# Designing a minibinder for the greasy, acid-rimmed helices of a DUF6827 domain protein

The target, a DUF6827 domain-containing protein, presents a helical surface with two characters. One part is greasy and aromatic, rich in leucine, valine, tyrosine and proline; around it lie glutamates and aspartates. A binder must cover the first without leaving the second unanswered. Structures and outcomes here are both computed, not measured in a laboratory, so whether any design really binds is unknown.

Target sequence: MASPATRGLVLGIARSVARPTLPAMGLRAQLPVLQGACRPYITVVQYDRSEVLAKLEEYHATVMSANWADYLHLVYNVPFWEAELEKLTGIVQPYLHEPSVGAKFSEVQEMMDVLYQCEDVRDHINELAELATRASGFMGTGFAAGEKLENMDDHAKLAAETYDKILAKHPNFKPKIEQTVGHGLAVLRQKHKFKFGSMHRYFF

Starting binder, 70 residues: SKNARYARMLDQVLKSIESLTDEQLEMILALIAEHIEDLIENGDTEEDDELLAHFIDLYEEFEDEYISQQ

A model of the two together, with the target as the first chain:
């Protein structure tokens, strides 16, 4: 636990920052997401089975339509998607025993799990690409050997192995996984000359 | 944790901060403020304190760009 003095200082700064004396807009009041999520006066909303299934299908389509490699889009939408999934999890409960609803809800949960796994591998790949760029940079030609992380090829191999595992476990998400992660691996191999063993026939 | 994942995404967006529109910056600032409020109210670990400090740094970076565009 942080010391009381340290936490007190951080909290004082955060309250000053989190409640700026009006950057011109009262941020929470202007967010479409917050305004669109009106607080209901009725604490319980009952949906029938067909409505629940339609909501699951719409949620799946919305998340699948997004570019999972676009950080600006994700930073915007992932928190909203997580809040909506929490709501969906609540309303789906009376119908989970039905095969169609249960299967679709499981697919939605798998989709979000795949999204998170892709984010982790993508971030790892991007970090490797940045380190490789810095090592080969203008000042790095004389100094780069000393600044290159040991085992960078091992890290690239781990990322590629993780990508292969995600693909094998989630074949229905193959195009999305390839779009989100596969291109970054190709860049590591082709531009930065990383070596990872099991990828020798990935292209035509 | 969710907050760590969001912070990493924002670190990536920060790399292209100059390409953001006023509307995008406003919504990012509001999002960061919500994470700060959550960490203040619910945070109780040393990791949470570190994330809080990081989100505060992010808020200042995006706020500075937003102000400079006005």
């Amino acid at each position: 636990m942080a010391s009381p003095a340290t936490r007190g200082l951080v909290l004082g700064i955060a309250r000053s920052v989190a409640r700026p004396t009006l950057p011109a807009m009262g941020l929470r009041a202007q967010l479409p997401v917050l305004q669109g999520a009106c607080r209901p006066y009725i604490t319980v909303v009952q949906y029938d089975r067909s409505e629940v299934l339609a909501k699951l299908e719409e949620y799946h389509a919305t998340v699948m339509s997004a570019n999972w490699a676009d950080y600006l889009h994700l930073v915007y939408n992932v928190p909203f998607w997580e809040a909506e999934l929490e709501k969906l999890t609540g309303i789906v409960q009376p119908y989970l025993h039905e095969p169609s609803v249960g299967a679709k809800f499981s697919e939605v949960q798998e989709m979000m799990d795949v999204l998170y796994q892709c984010e982790d591998v993508r971030d790892h790949i991007n970090e490797l690409a940045e380190l490789a760029t810095r090592a080969s940079g203008f000042m790095g030609t004389g100094f780069a050997a000393g600044e290159k992380l040991e085992n960078m090829d091992d890290h690239a191999k781990l990322a590629a192995e993780t990508y292969d595992k995600i693909l094998a476990k989630h074949p229905n998400f193959k195009p999305k996984i390839e779009q989100t992660v596969g291109h970054g691996l190709a860049v590591l191999r082709q531009k930065h000359k990383f070596k990872f063993g099991s990828m020798h026939r990935y292209f035509f | 944790s969710k907050n760590a994942r969001y912070a990493r995404m924002l670190d990536q967006v920060l790399k292209s901060i100059e390409s953001l529109t006023d509307e995008q910056l406003e919504m990012i600032l509001a999002l960061i403020a919500e994470h700060i409020e959550d960490l203040i109210e619910n945070g109780d670990t040393e990791e949470d304190d570190e994330l809080l400090a990081h989100f505060i740094d992010l808020y200042e970076e995006f706020e500075d760009e937003y102000i400079s565009q006005q």

The binder is a three-helix protein. In the starting model, its helix 1 lies along the target: Met9, Leu10 and Val13 cover target residues Leu72, Leu74, Val75 and Val78, while Arg5, Arg8 and Lys15 pair with target acids Glu82, Glu119, Asp120, Asp123 and Glu130. Helix 2 adds Met27 against target Tyr76 and Leu31 against target Val75 and Pro79. Each round below is compared with the template, the best design so far.

## Ser16Gln

Round 1 changes Ser16, on helix 1, to glutamine, and predicted affinity is essentially unchanged. The template stays as it is. Ser16 has no steady contact with the target, whereas Gln16 rests against target Leu72 in a slightly different pose. A polar side chain on a greasy leucine probably offers little net gain.

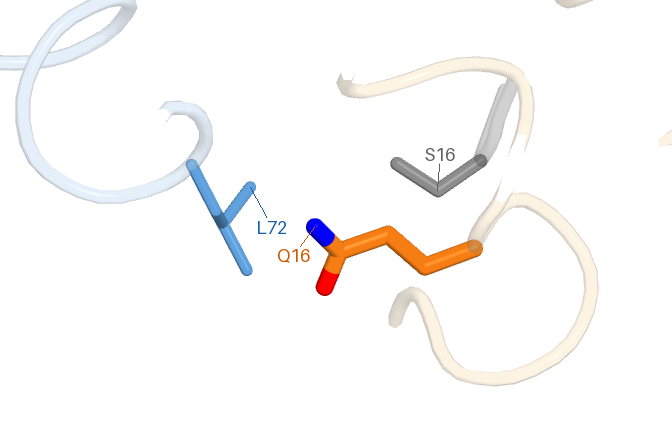
Close-up of Ser16Gln beside target Leu72, with the old side chain in gray, the new one in orange and the target residue in blue. Throughout, dashed lines are the polar contacts of just the one model drawn; only those that persist from model to model count as bonds in the text.

## Met27Trp/Leu31Ile/Glu34Gln

Round 2 makes three substitutions on helix 2, and the modelled interface improves. This triple variant becomes the template. Met27 contacts target Tyr76; Trp27 covers both Tyr76 and target Arg28. Ile31 keeps only a light touch on target Pro79, losing Leu31's contact with Val75, and residue 34 makes no steady contact either way. The pose also shifts: binder Tyr6 trades its hydrogen bond with target Glu82 for one to the backbone of Val75, and Arg5 loses its salt bridge to Glu82. The broad aromatic surface of Trp27 may help, but the three changes are not separated.

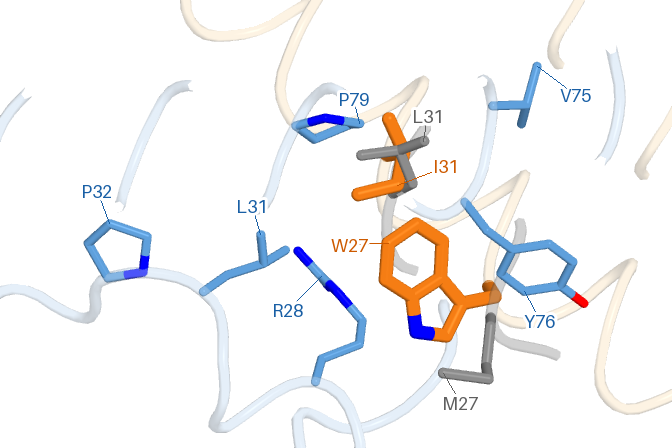
Close-up of Met27Trp and Leu31Ile, with target residues Arg28, Leu31, Pro32, Val75, Tyr76 and Pro79.

## Gln12Glu/Lys15Gln/Ile40Met

Round 3 alters two helix 1 positions and one on helix 2; predicted binding is far weaker, so the template is kept. In the template, Gln12 lies on target Tyr71, Lys15 forms a salt bridge with target Glu130, and Ile40 contacts target Arg7. The variant has no reliably modelled pose, so its new contacts are unknown. Adding a negative charge and removing a positive one seems ill suited to an acidic surface, though no single substitution can be blamed.

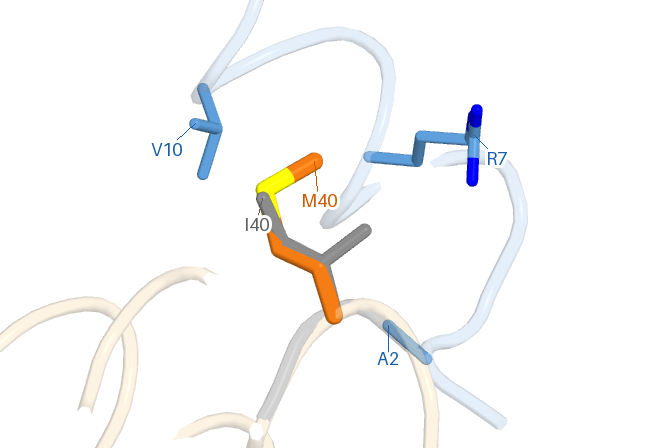
Close-up of Ile40Met laid onto the earlier design's pose, near target Ala2, Arg7 and Val10.

## Lys2Asp/Ile31Met

Round 4 pairs a change at the start of helix 1 with one on helix 2, and the modelled interface deteriorates sharply. The template is unchanged. Lys2 sits against target Glu82, and Ile31 grazes target Pro79; the model cannot place the variant dependably. Asp2 would bring negative charge towards a glutamate, a likely source of repulsion, but the part played by Met31 remains unresolved.

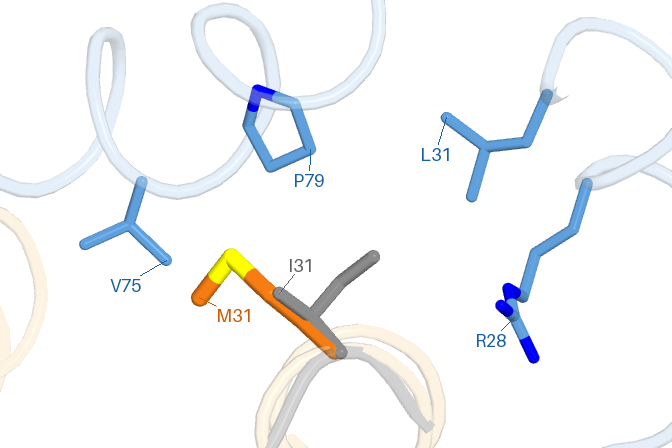
Close-up of Ile31Met laid onto the earlier design's pose, with target Arg28, Leu31, Val75 and Pro79.

## Gln24Phe/Leu29Ala

Round 5 substitutes two helix 2 residues, and is expected to reduce affinity greatly. The template carries on. Gln24 lies against target Tyr76 and its own backbone hydrogen-bonds to that tyrosine, while Leu29 has no steady target contact. No trustworthy pose emerges for the pair. Phe24 may be too bulky for this spot, but the loss of Leu29 could matter as well.

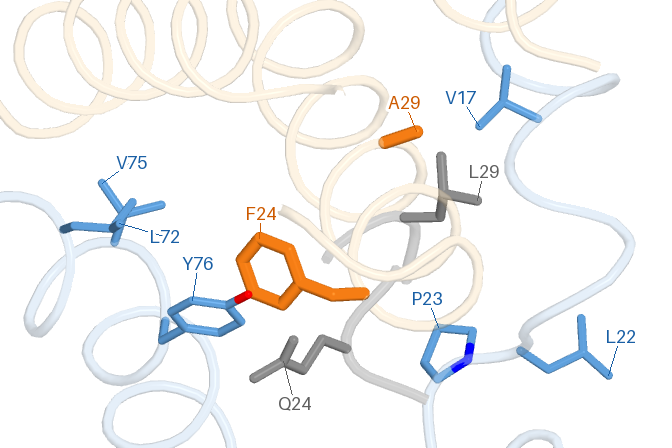
Close-up of Gln24Phe and Leu29Ala, with target Val17, Leu22, Pro23, Leu72, Val75 and Tyr76.

## Met9Phe/Ile31Phe/Glu61Asp

Round 6 places phenylalanine on helices 1 and 2 and shortens an acid on helix 3. Predicted affinity is much lower, and the template stands. Met9 covers target Tyr71, Leu74 and Val78; Ile31 only brushes Pro79, and Glu61 has no steady contact. The variant's pose is too uncertain to read. Two rigid rings may fit less easily than the side chains they replace, but the round does not show which change does the harm.

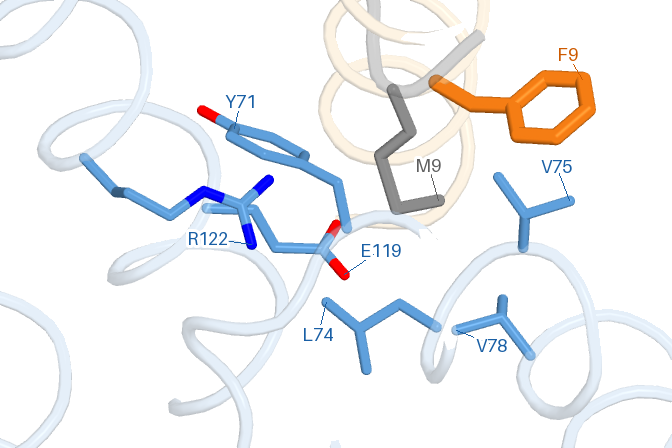
Close-up of Met9Phe laid onto the earlier design's pose, with target Tyr71, Leu74, Val75, Val78, Glu119 and Arg122.

## Ala33Glu

Round 7 exchanges a small helix 2 residue for an acid, and predicted binding is weaker. The template is retained. Ala33 makes no steady contact, while Glu33 comes just within reach of target Arg19 as the pose shifts. Opposite charges should suit each other, so the contacts do not explain the loss.

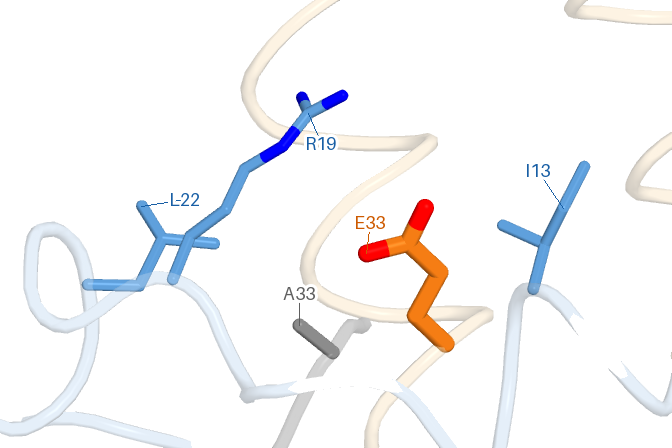
Close-up of Ala33Glu, with target Ile13, Arg19 and Leu22.

## Glu63Tyr

Round 8 puts an aromatic residue on helix 3, and the modelled interface deteriorates. The previous template remains. Glu63 hardly meets target Val17; Tyr63 lies on target Thr21. In the shifted pose, Arg5 gains a salt bridge with Glu82 and Trp27 reaches target Val33. These are apparent gains, so the contact list leaves the poorer result unexplained.

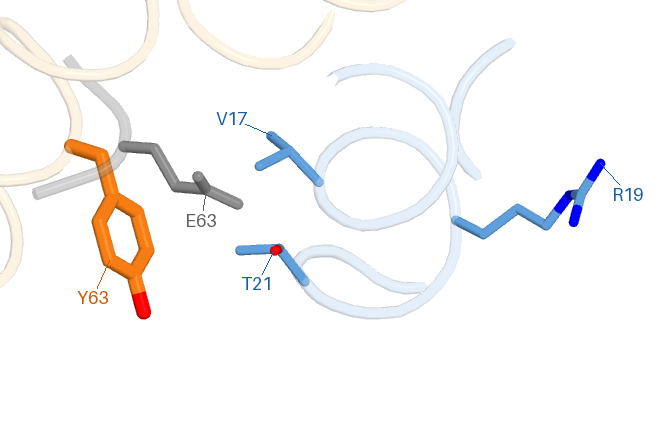
Close-up of Glu63Tyr, with target Val17, Arg19 and Thr21.

## Leu39Phe/Asp44Tyr/Leu52Thr

Round 9 changes helix 2, a loop and helix 3 together. It is expected to reduce affinity severely, and the template does not move. Of the three original residues, only Leu52 has a steady contact, with target Val10. The model gives the variant no dependable position. Thr52 is smaller and more polar, which may suit Val10 less well, but the two aromatic substitutions could also contribute.

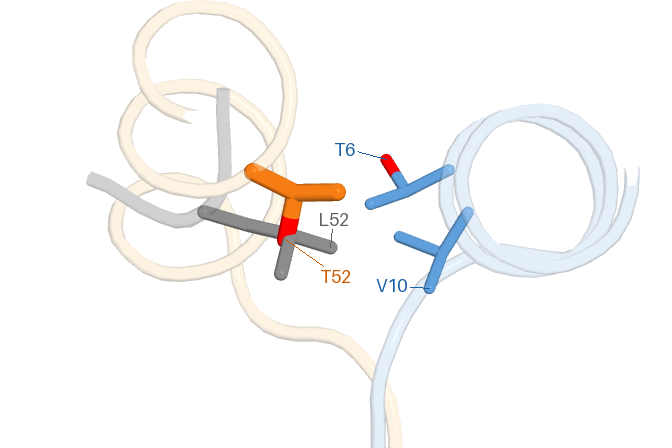
Close-up of Leu52Thr laid onto the earlier design's pose, with target Thr6 and Val10.

## Arg5Leu

Round 10 tests one helix 1 substitution alone, and predicted affinity falls steeply. The template keeps Arg5. That arginine lies against target Tyr116 and Glu119 and forms a salt bridge with Glu119. With leucine, the pose is no longer well defined. Leu5 cannot supply the positive charge, which probably matters beside these acids.

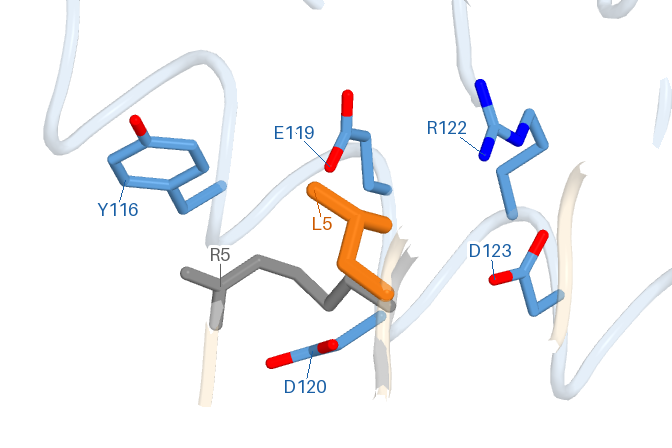
Close-up of Arg5Leu laid onto the earlier design's pose, with target Tyr116, Glu119, Asp120, Arg122 and Asp123.

## Arg5Val/Glu60Ile

Round 11 combines a helix 1 change with one on helix 3, and predicted binding is far weaker. Again the template holds. Arg5 has the same contacts as before, and Glu60 has none that are steady. The variant cannot be positioned with assurance. Val5 also lacks the charge to answer Glu119, a plausible cause, although Ile60 is not tested separately.

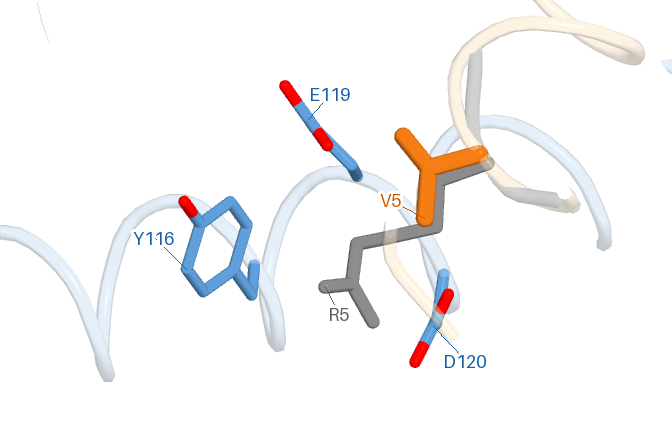
Close-up of Arg5Val laid onto the earlier design's pose, with target Tyr116, Glu119 and Asp120.

## Met9Arg

Round 12 replaces a greasy helix 1 residue with a charged one, and the modelled interface improves. Arg9 enters the template. Met9 covers target Tyr71, Leu74 and Val78; Arg9 keeps all three contacts and adds a salt bridge with target Glu119. The likely benefit is a long side chain that covers the greasy surface while its charge meets an acid.

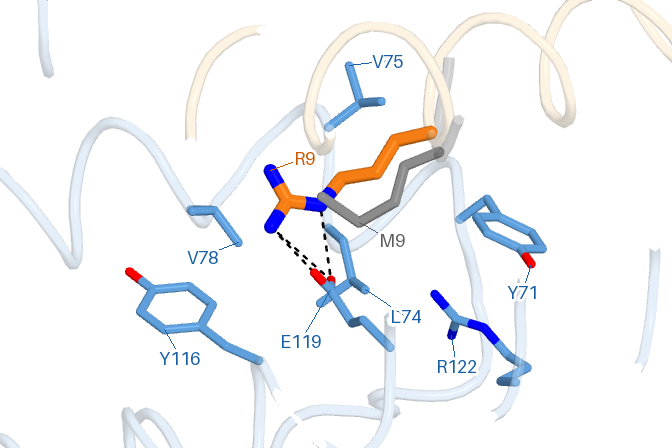
Close-up of Met9Arg, with target Tyr71, Leu74, Val75, Val78, Tyr116, Glu119 and Arg122.

## Ala33Glu/His35Tyr

Round 13 brings Glu33 back, now with Tyr35 beside it on helix 2 and Arg9 in the background. Predicted affinity is higher, and the pair joins the template. Neither original residue has a steady contact; Glu33 still has none, and Tyr35 only skims target Pro79. Arg9 even loses its contact with Tyr71 as the pose shifts. The contacts do not account for the gain, nor show whether Tyr35 or the new background makes Glu33 acceptable.

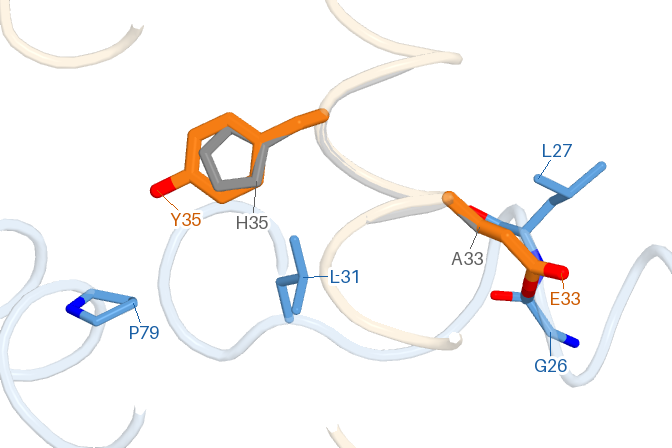
Close-up of Ala33Glu and His35Tyr, the old binder laid onto the new pose, with target Gly26, Leu27, Leu31 and Pro79.

## Gln24Trp

Round 14 puts tryptophan at Gln24 on helix 2, and the modelled interface deteriorates drastically. Gln24 stays in the template, resting on target Tyr76. The variant yields no pose worth interpreting. Since phenylalanine also fared badly here, in company with Leu29Ala, large aromatic side chains may simply be too big for this position.

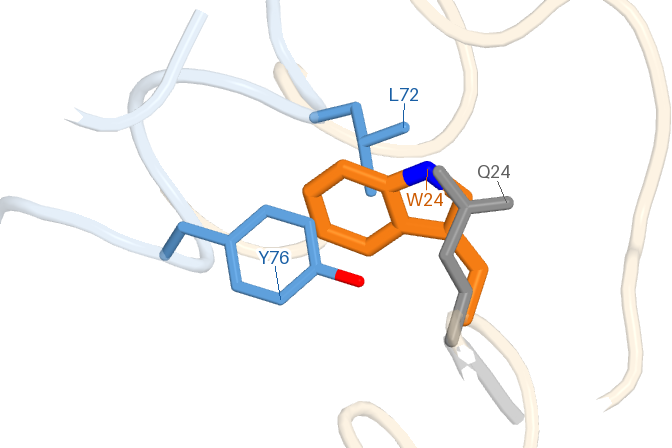
Close-up of Gln24Trp laid onto the earlier design's pose, with target Leu72 and Tyr76.

## Arg5Asn/Lys15Arg

Round 15 changes two basic residues on helix 1, and is expected to reduce affinity greatly. The template is not replaced. Arg5 now pairs with target Asp120 while covering Tyr116 and Glu119; Asn5 merely grazes Tyr116. Arg15 keeps the salt bridge to Glu130 and adds one to target Glu127. The lost charge at position 5 is the likelier problem, though the changes are not separated.

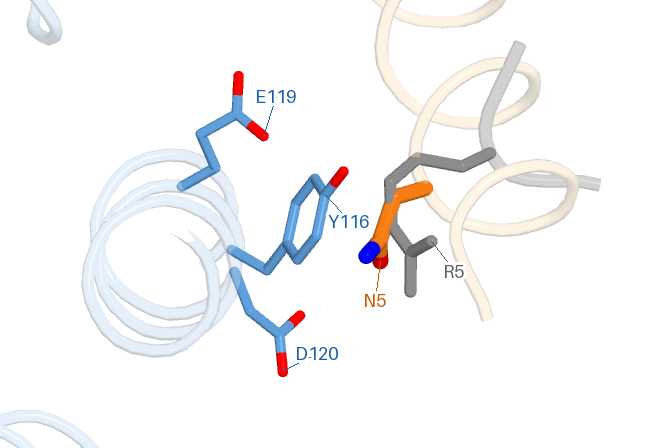
Close-up of Arg5Asn, with target Tyr116, Glu119 and Asp120.

## Arg5Val/Glu23Asp/Gln34Val

Round 16 joins one helix 1 substitution to two on helix 2; predicted binding is far weaker, and the template survives intact. Val5 only skims target Glu119 and Asp120, without Arg5's salt bridge. Asp23 lightly meets Tyr76, and Val34 keeps Gln34's contact with target Leu34 but loses the one with target Leu31. Elsewhere, Lys2 lets go of Glu82 and Trp27 of Val75. Loss of charge at position 5 fits the result, but the other changes may add to it.

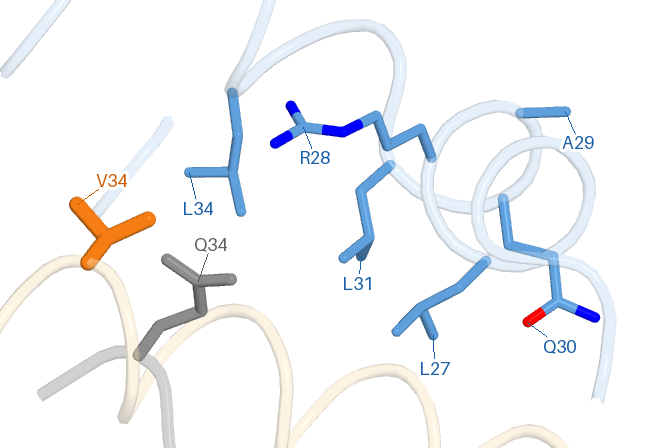
Close-up of Gln34Val, with target Leu27, Arg28, Ala29, Gln30, Leu31 and Leu34.

## The best design

The best design is the template from round 13, carrying Met9Arg, Met27Trp, Leu31Ile, Ala33Glu, Glu34Gln and His35Tyr. Its predicted affinity is far higher than the starting binder's.

Final binder: SKNARYARRLDQVLKSIESLTDEQLEWILAIIEQYIEDLIENGDTEEDDELLAHFIDLYEEFEDEYISQQ

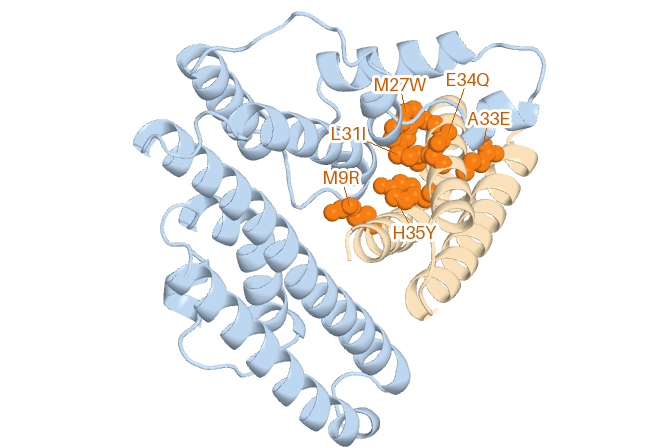
The whole final complex, with the target in pale blue, the binder in pale orange and the side chains that differ from the start as orange spheres.

## What this target wants from a binder

The predictions favor a helix 1 that is both greasy and basic. Position 5 gives the firmest lesson: keep arginine, facing target Tyr116, Glu119 and Asp120. Leucine alone is strongly unfavorable, and valine and asparagine fare no better in combinations. Position 9 favors arginine over methionine, joining cover for Leu74 and Val78 to a salt bridge with Glu119. Leu10 and Val13 supply greasy contact with Val75, Tyr71 and Leu72, though neither is tested.

Positive charge also looks sensible at positions 2, 8 and 15, near Glu82, Asp120, Asp123 and Glu130. The evidence is indirect: Arg8 is never varied, and changes at 2 and 15 come only in company.

On helix 2, position 24 favors glutamine beside Tyr76, and tryptophan there is best avoided. Trp27 belongs to a favorable trio, so a broad aromatic side chain at 27 is a reasonable choice, not a proven one. Glu33 is unfavorable alone in the earlier template but acceptable with Tyr35 and Arg9 present, a reminder to retest substitutions when their surroundings change.